The surface this antibody covers on its target, a bacterial disulfide oxidoreductase, takes in a helix, the loop that follows it and part of a nearby strand. It mixes exposed hydrophobic side chains with arginines and a cluster of acids.

Target sequence: MRRTEDGKLEVFVYGTGIICASCVNAPSSEETASWLQSLFNRKYGEQIHVRYIDFQKPTNEEEKAFARRMMLEDLWYPVVLIEDEIVTEGNPNLKKIFKKLDQLGIKPIEDE

Starting antibody Fv: VH: QVQLQESGPGLVKPSETLSLTCTVSGFSISSYALHWVRQAPGKGLEWLGVINSIGLSLYNTPFTSRLTISVDTSKNQFSLKLSSVTAADTAVYYCARIDRGTYGHWGQGTLVTVSS VL: EIVLTQSPDFQSVTPKEKVTITCRASQSIGKDLHWYQQKPDQSPKLLIKHASTLESGIPSRFSGSGSGTDFTLTINSLEAEDAATYYCQQSTGTSVTFGQGTKLEIK

Modelled complex:
């Protein structure tokens, strides 16, 4: 399981800062990543860290490989990756994300 | 209806540049990644490269020094240029649209023969 | 580069028989293996996507299975129009690759 130094599950959001002029009014991939982090903080506390990766500026070999795949396959960004699995692409599908987290044993904090 | 159609010269001399155009209809070229794939006579399929919806290109490693893929969004066309051709470049050339890793739509293919 | 190796290269088959074609990937690709049919002088036609999902309009006699490195295309009751060359394909690595092809002919 991919974790930060302090033990949080890492959730990766791949996207780009490039905005075409005709693609107005959509939240950026980075804004989507920030929103997901806030949602996870409320639902899961400090168990999850969201990492945003610009697929045009990969920082290591894993990010480079996935960035190439996104371009190669025309995946709809932002892409949410958990444990090397594409969980959702485009507008995040929260049902799929919560299902994946449950499968990994990541449970909500006790205010539901 | 989604359609792709290749066009260009059927005969190219060795050492010259092979130049093809793919004209698309039924979708906006700025919304999809588009690929070139070729097939030498009697042989299998070989991926050449892609241009994605934001204009970024990737090329198969053997072709990186000779291949250029470009797009003209005003004409709904994308093109392939392959420089310094030899007889090994004789093939049927296809343009194709990818969606989540699969080629659901192909052009009809155009044969390009490299011969003196 | 991920190499896809198909087996067999060629098969002569009788109508109504079950036909099995395999594709082996040089490294794991999950379920991201796709199958195409190509008849002479035609473009490839998508049959199966993501190992087992039948493309719309494809007859139910075609099915796919497998994950990881080993994948199978099955034609459960071969018809004469199924004589063609079949290719597997992936795009999960650094390039798109195809298997070398499997040619099916009618006896």

H: and L: mark the binder's heavy and light chains, each numbered sequentially, and target residues have no prefix. Every structure here is a computed model, and every outcome a prediction rather than a measurement. Each round makes replacements in the best design so far, the incumbent.

## Round 1: Two arginines

H:Ala33 rests on Asp74 and hydrogen-bonds to it through the backbone, while H:Ile98 lies against Glu73. What happens with H:Ala33 to Arg and H:Ile98 to Arg?

Result: Predicted binding is greatly reduced, and no reliable pose emerges. The charges look complementary, but there may be too little room for two long side chains.

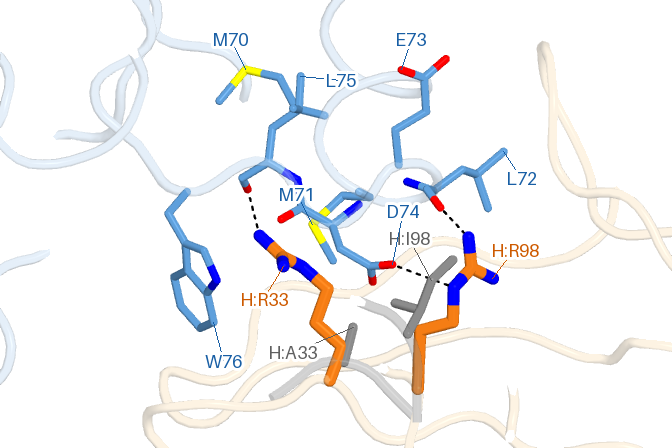
H:Ala33 to Arg and H:Ile98 to Arg near Glu73 and Asp74, with old side chains gray, new ones orange and target residues blue. Each close-up shows one of several predicted models, with close polar atoms joined by dashes; some don't hold up in repeat predictions, and the text doesn't count them.

## Round 2: Across two heavy loops

H:Ile29 has no steady target contact, H:Ala33 holds Asp74, and H:Ser53 grazes it. What about H:Ile29 to Val, H:Ala33 to Arg and H:Ser53 to Gly?

Result: Again, predicted binding is sharply reduced. The placement is uncertain, and H:Arg33, shared with round 1, is only a suspect.

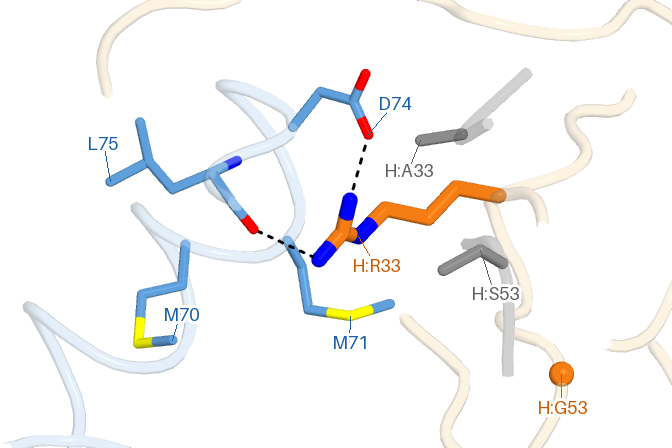
H:Ala33 to Arg and H:Ser53 to Gly beside Met71 and Asp74.

## Round 3: A ring and an acid

H:Ile98 meets Glu73, and L:Thr94 lies against Arg68 with a backbone hydrogen bond. How do H:Ile98 to Phe and L:Thr94 to Glu fare?

Result: Predicted binding is reduced. H:Phe98 only brushes Leu72, and L:Glu94 sits on Ala65. CDR-H2 gains hydrophobic contacts, but these apparently cannot offset lost polar links to Leu72, Asp74 and Glu89.

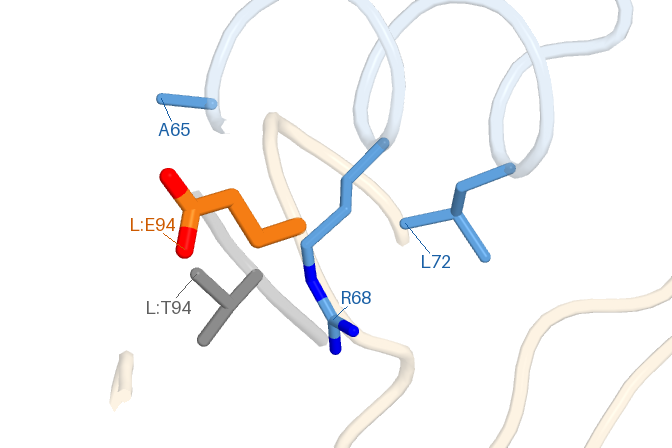
L:Thr94 to Glu with Ala65, Arg68 and Leu72.

## Round 4: Aromatics in CDR-H1

H:Ser31 skims Asp74, and H:His35 hydrogen-bonds to the Leu72 backbone. What follows from H:Ser31 to Tyr and H:His35 to Phe?

Result: The pair leaves predicted binding reduced, without a dependable pose. Phenylalanine cannot make histidine's hydrogen bond, which may contribute.

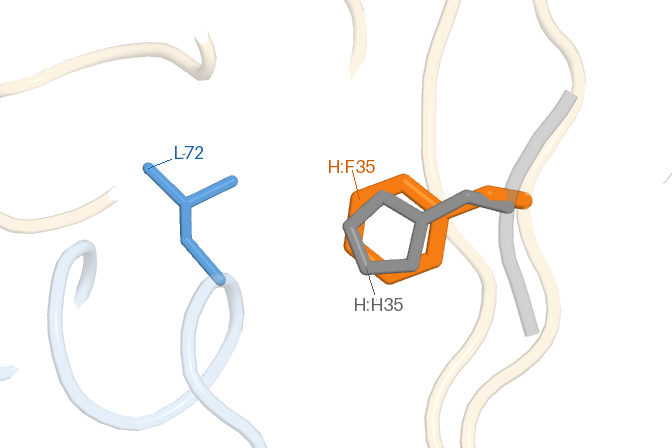
H:His35 to Phe beside Leu72.

## Round 5: Three nonpolar replacements

H:Ile98 touches Glu73, L:Asp32 forms a salt bridge with Arg69, and L:Gly93 grazes Leu72. What do H:Ile98 to Leu, L:Asp32 to Pro and L:Gly93 to Ala do?

Result: Predicted binding is reduced, and the binder shifts. L:Ala93 contacts Arg69 and makes a backbone hydrogen bond to Glu73, but H:Leu98 only skims the helix and L:Pro32 has no steady partner. Losing the salt bridge and the CDR-H1 hydrogen bonds to Leu72 and Asp74 probably outweighs the gains.

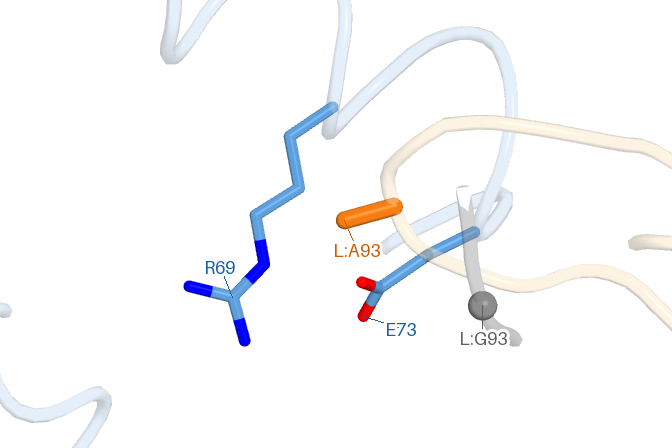
L:Gly93 to Ala near Arg69 and Glu73, with the old binder overlaid on the new pose.

## Round 6: Smaller polar side chains

H:Arg100 forms a salt bridge with Glu89, and L:Thr92 leans on Arg69. What comes of H:Arg100 to Asn and L:Thr92 to Ser?

Result: Predicted binding is greatly reduced, and the model cannot place the binder reliably. A plausible cause is that short, neutral asparagine cannot replace arginine at the acidic patch.

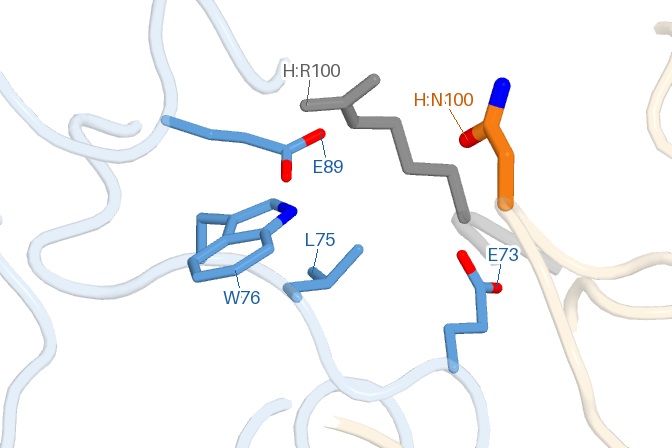
H:Arg100 to Asn with Glu73, Trp76 and Glu89.

## Round 7: An acid near Arg69

H:Asp99 has no steady target partner, L:Thr92 touches Arg69, and L:Val96 brushes Leu72. What about H:Asp99 to Asn, L:Thr92 to Glu and L:Val96 to Ile?

Result: Together they give reduced predicted binding. L:Glu92 gains a salt bridge with Arg69, H:Ile54 reaches Ile18, and the other replaced positions behave as before. These contacts do not explain the decline.

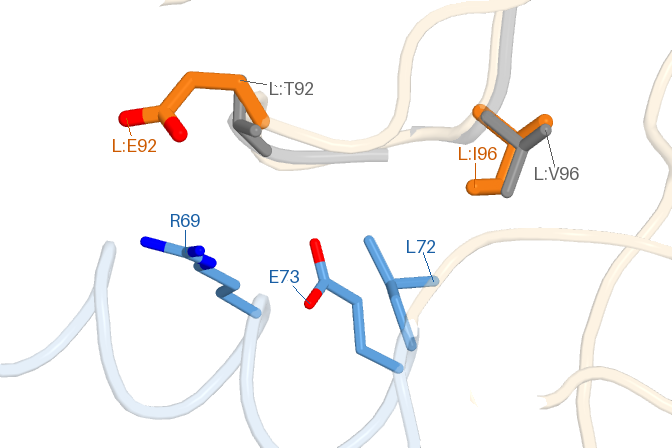
L:Thr92 to Glu and L:Val96 to Ile near Arg69 and Leu72.

## Round 8: All three heavy loops

H:Ala33 holds Asp74, H:Asn52 grazes Met71, and H:Arg100 pairs with Glu89. How do H:Ala33 to Asn, H:Asn52 to Phe and H:Arg100 to Ala perform?

Result: Predicted binding is strongly reduced, with no trustworthy pose. As in round 6, removing H:Arg100 may be costly, though the added bulk elsewhere could also matter.

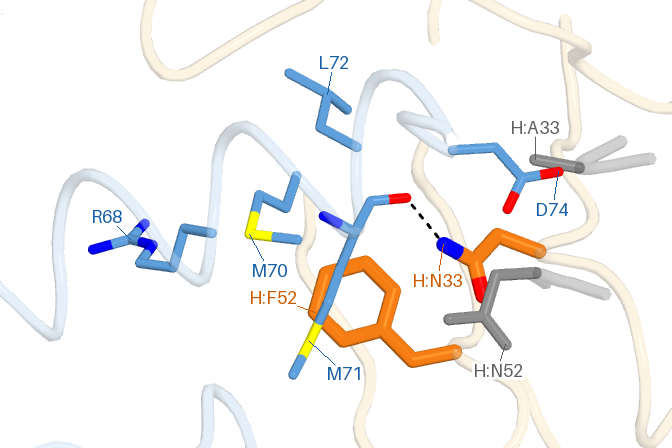
H:Ala33 to Asn and H:Asn52 to Phe near Met71 and Asp74.

## Round 9: Around Glu73

H:Ile98 presses against Glu73, which H:Gly101 just reaches. What happens with H:Ile98 to Leu and H:Gly101 to His?

Result: Here predicted binding is reduced and the pose is unresolved. Altered branching and the loss of a flexible glycine may distort CDR-H3.

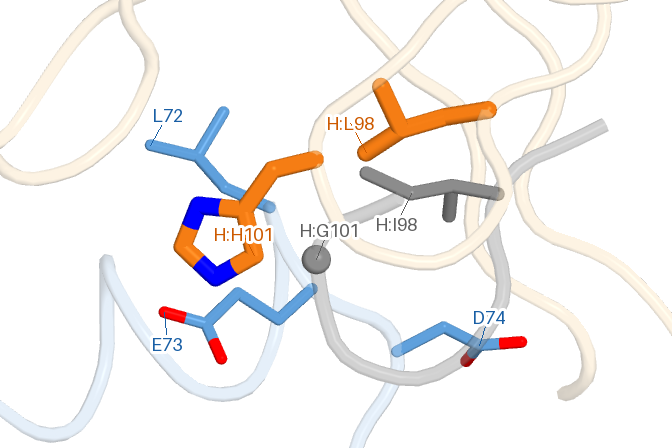
H:Ile98 to Leu and H:Gly101 to His beside Leu72, Glu73 and Asp74.

## Round 10: A base near Arg69

L:Thr92 rests on Arg69, and L:Val96 lightly touches Leu72. What do L:Thr92 to Arg and L:Val96 to Ile bring?

Result: Predicted binding is reduced. L:Arg92 puts positive charge beside Arg69, L:Ile96 makes no steady contact, and L:Ser91 loses Glu73. Repulsion may contribute, but round 7 also declines with the opposite charge, so losing threonine or adding the shared isoleucine could matter too.

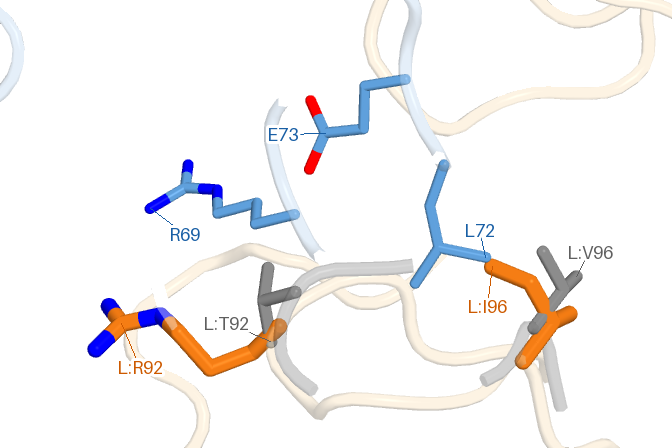
L:Thr92 to Arg and L:Val96 to Ile with Arg69, Leu72 and Glu73.

## Round 11: Two tryptophans

H:Ile98 contacts Glu73, and L:Val96 skims Leu72. What is the effect of H:Ile98 to Trp and L:Val96 to Trp?

Result: Predicted binding is greatly reduced, and no convincing complex forms in the model. The large rings probably crowd the end of the helix. The starting design remains the incumbent.

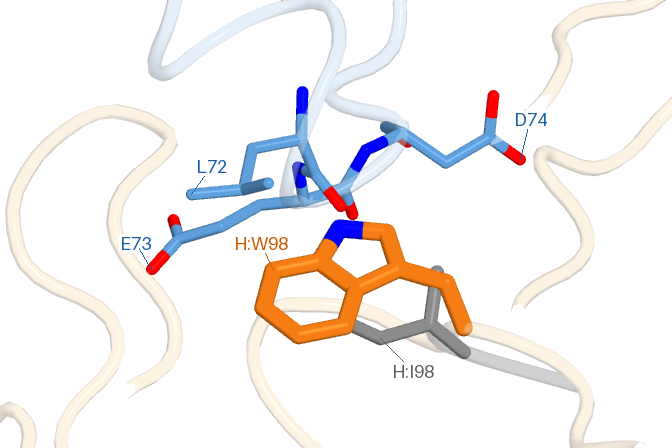
H:Ile98 to Trp near Leu72, Glu73 and Asp74, with the variant overlaid on the earlier pose.

## Round 12: Charges in both CDR3 loops

H:Asp99 lacks a steady contact, L:Thr94 holds Arg68, and L:Ser95 brushes Leu72. How do H:Asp99 to Arg, L:Thr94 to Glu and L:Ser95 to Ala fare?

Result: Predicted binding is improved, and all three replacements enter the incumbent. H:Arg99 hydrogen-bonds to the Asp74 backbone, lies against Trp76 and takes over the Glu89 salt bridge from H:Arg100, which now touches Leu75. H:Gly101 gains a backbone-to-backbone hydrogen bond with Glu73.

The light-chain positions keep their contacts. Trading an acid for a base beside an acidic patch is therefore the likeliest explanation, although it is not tested alone.

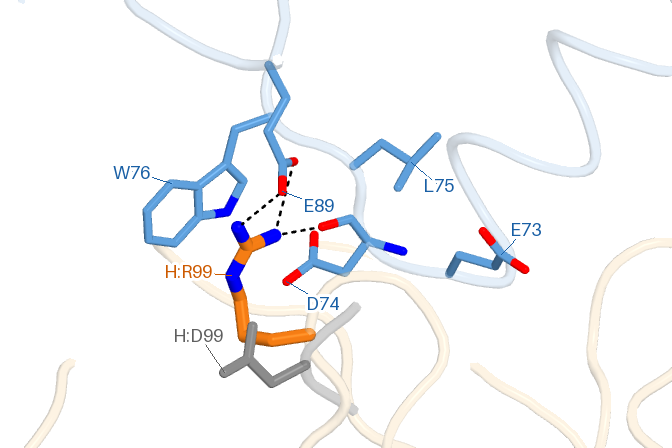
H:Asp99 to Arg with Asp74, Trp76 and Glu89.

## Round 13: Size changes in CDR-H2

H:Ile54 has no steady contact, while H:Leu58 sits on Arg68, Met71 and Leu72. What about H:Ile54 to Gly and H:Leu58 to Phe?

Result: With this pair, predicted binding is improved, and both are carried forward. The pose shifts, with H:Phe58 covering Lys64, Ala67, Arg68 and Met71. H:Asn52 and the H:Gly54 backbone hydrogen-bond to Gln56, H:Val50 meets Met71, and H:Leu56 meets Phe55.

The ring may suit the helix face while glycine lets the loop approach Gln56, together outweighing the lost hydrogen bonds from H:Ala33 and H:His35.

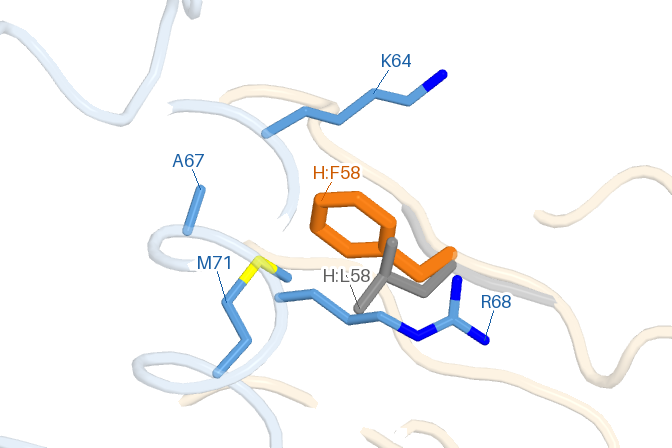
H:Leu58 to Phe with Lys64, Ala67, Arg68 and Met71, the old binder overlaid on the new pose.

## Round 14: An acid and two aromatics

H:Ser30 grazes Cys20, H:Ile51 grazes Met71, and H:Arg99 now forms a salt bridge with Asp74 while touching Trp76. What follows from H:Ser30 to Asp, H:Ile51 to Trp and H:Arg99 to Tyr?

Result: Predicted binding is sharply reduced. None of the new residues holds the target steadily, and the binder shifts, regaining old CDR-H1 bonds but losing CDR-H2 contacts with Gln56 and Met71. Removing the arginine's charge plausibly contributes.

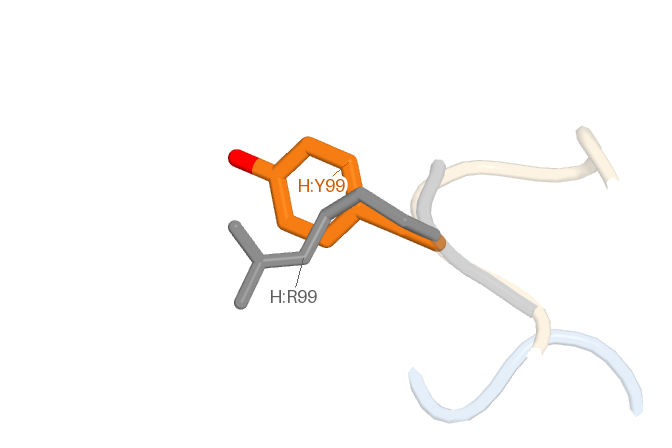
H:Arg99 to Tyr, with the old binder overlaid on the new pose and no target residue within drawing range.

## Round 15: Arginine with leucine

In the incumbent, H:Ala33 just reaches Met71 and H:Ile98 rests on Asp74. How do H:Ala33 to Arg and H:Ile98 to Leu perform here?

Result: The replacements leave predicted binding reduced. H:Arg33 contacts Met71 and forms a salt bridge with Asp74, but H:Leu98 makes only glancing contacts and H:Gly101 loses its bond to Glu73. Loosening CDR-H3 may cost more than the bridge earns.

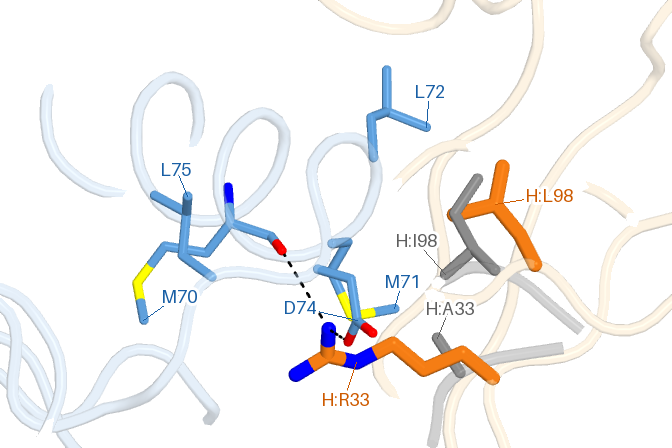
H:Ala33 to Arg and H:Ile98 to Leu near Met71, Leu72 and Asp74.

## Round 16: Arginine with histidine

H:Ala33 brushes Met71, and H:Gly101 bonds backbone to backbone with Glu73. What happens with H:Ala33 to Arg and H:Gly101 to His?

Result: Predicted binding is reduced, so the incumbent stays. H:Arg33 again pairs with Asp74, while H:His101 touches Glu73 without the backbone bond. H:Arg100 also loses its hydrogen bond to the Asp74 backbone, again suggesting a disturbed CDR-H3.

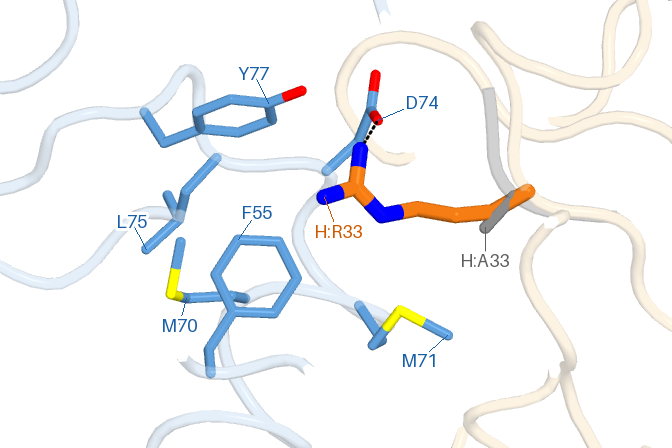
H:Ala33 to Arg with Phe55, Met71 and Asp74.

## What this target wants

The best design is that of round 13, combining H:Ile54 to Gly, H:Leu58 to Phe, H:Asp99 to Arg, L:Thr94 to Glu and L:Ser95 to Ala. Its predicted binding is greatly improved over the start, and its interface is modelled with confidence.

Final sequences: VH: QVQLQESGPGLVKPSETLSLTCTVSGFSISSYALHWVRQAPGKGLEWLGVINSGGLSFYNTPFTSRLTISVDTSKNQFSLKLSSVTAADTAVYYCARIRRGTYGHWGQGTLVTVSS VL: EIVLTQSPDFQSVTPKEKVTITCRASQSIGKDLHWYQQKPDQSPKLLIKHASTLESGIPSRFSGSGSGTDFTLTINSLEAEDAATYYCQQSTGEAVTFGQGTKLEIK

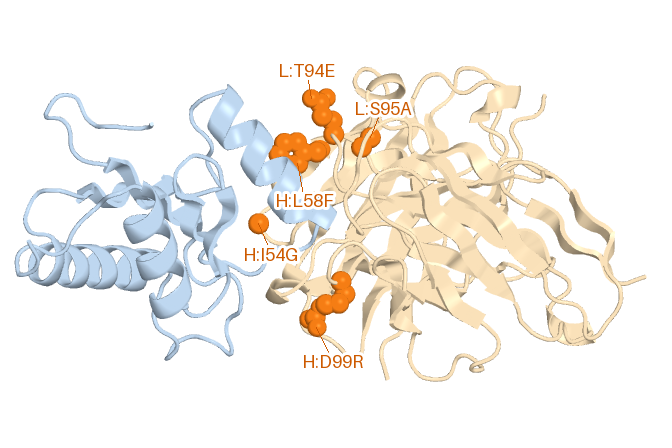
The final complex, with the target pale blue, the binder pale orange and side chains that differ from the start as orange spheres.

The predictions favor positive charge in CDR-H3, where H:Arg99 pairs with Asp74 and lies against Trp76, and H:Arg100 pairs with Glu89. Along the helix they favor aromatic and hydrophobic cover: H:Phe58 across its face, H:Val50 and H:Leu56 on Met71, and H:His35 and H:Trp47 on Leu72. Small or polar residues supply close hydrogen bonds, from H:Asn52 and H:Gly54 to Gln56, H:Gly101 to Glu73, and L:Ser91 to Leu72. The backbones of H:Tyr59 and L:Glu94 hold Arg68.

Because replacements always come in groups, lessons about single positions remain inferences. Still, the predictions disfavor designs that enlarge H:Ala33, H:Gly101 or L:Val96, replace H:Ile98 or L:Thr92, or remove either CDR-H3 arginine. They favor an added salt bridge only when the surrounding packing and backbone hydrogen bonds survive, and even then not always.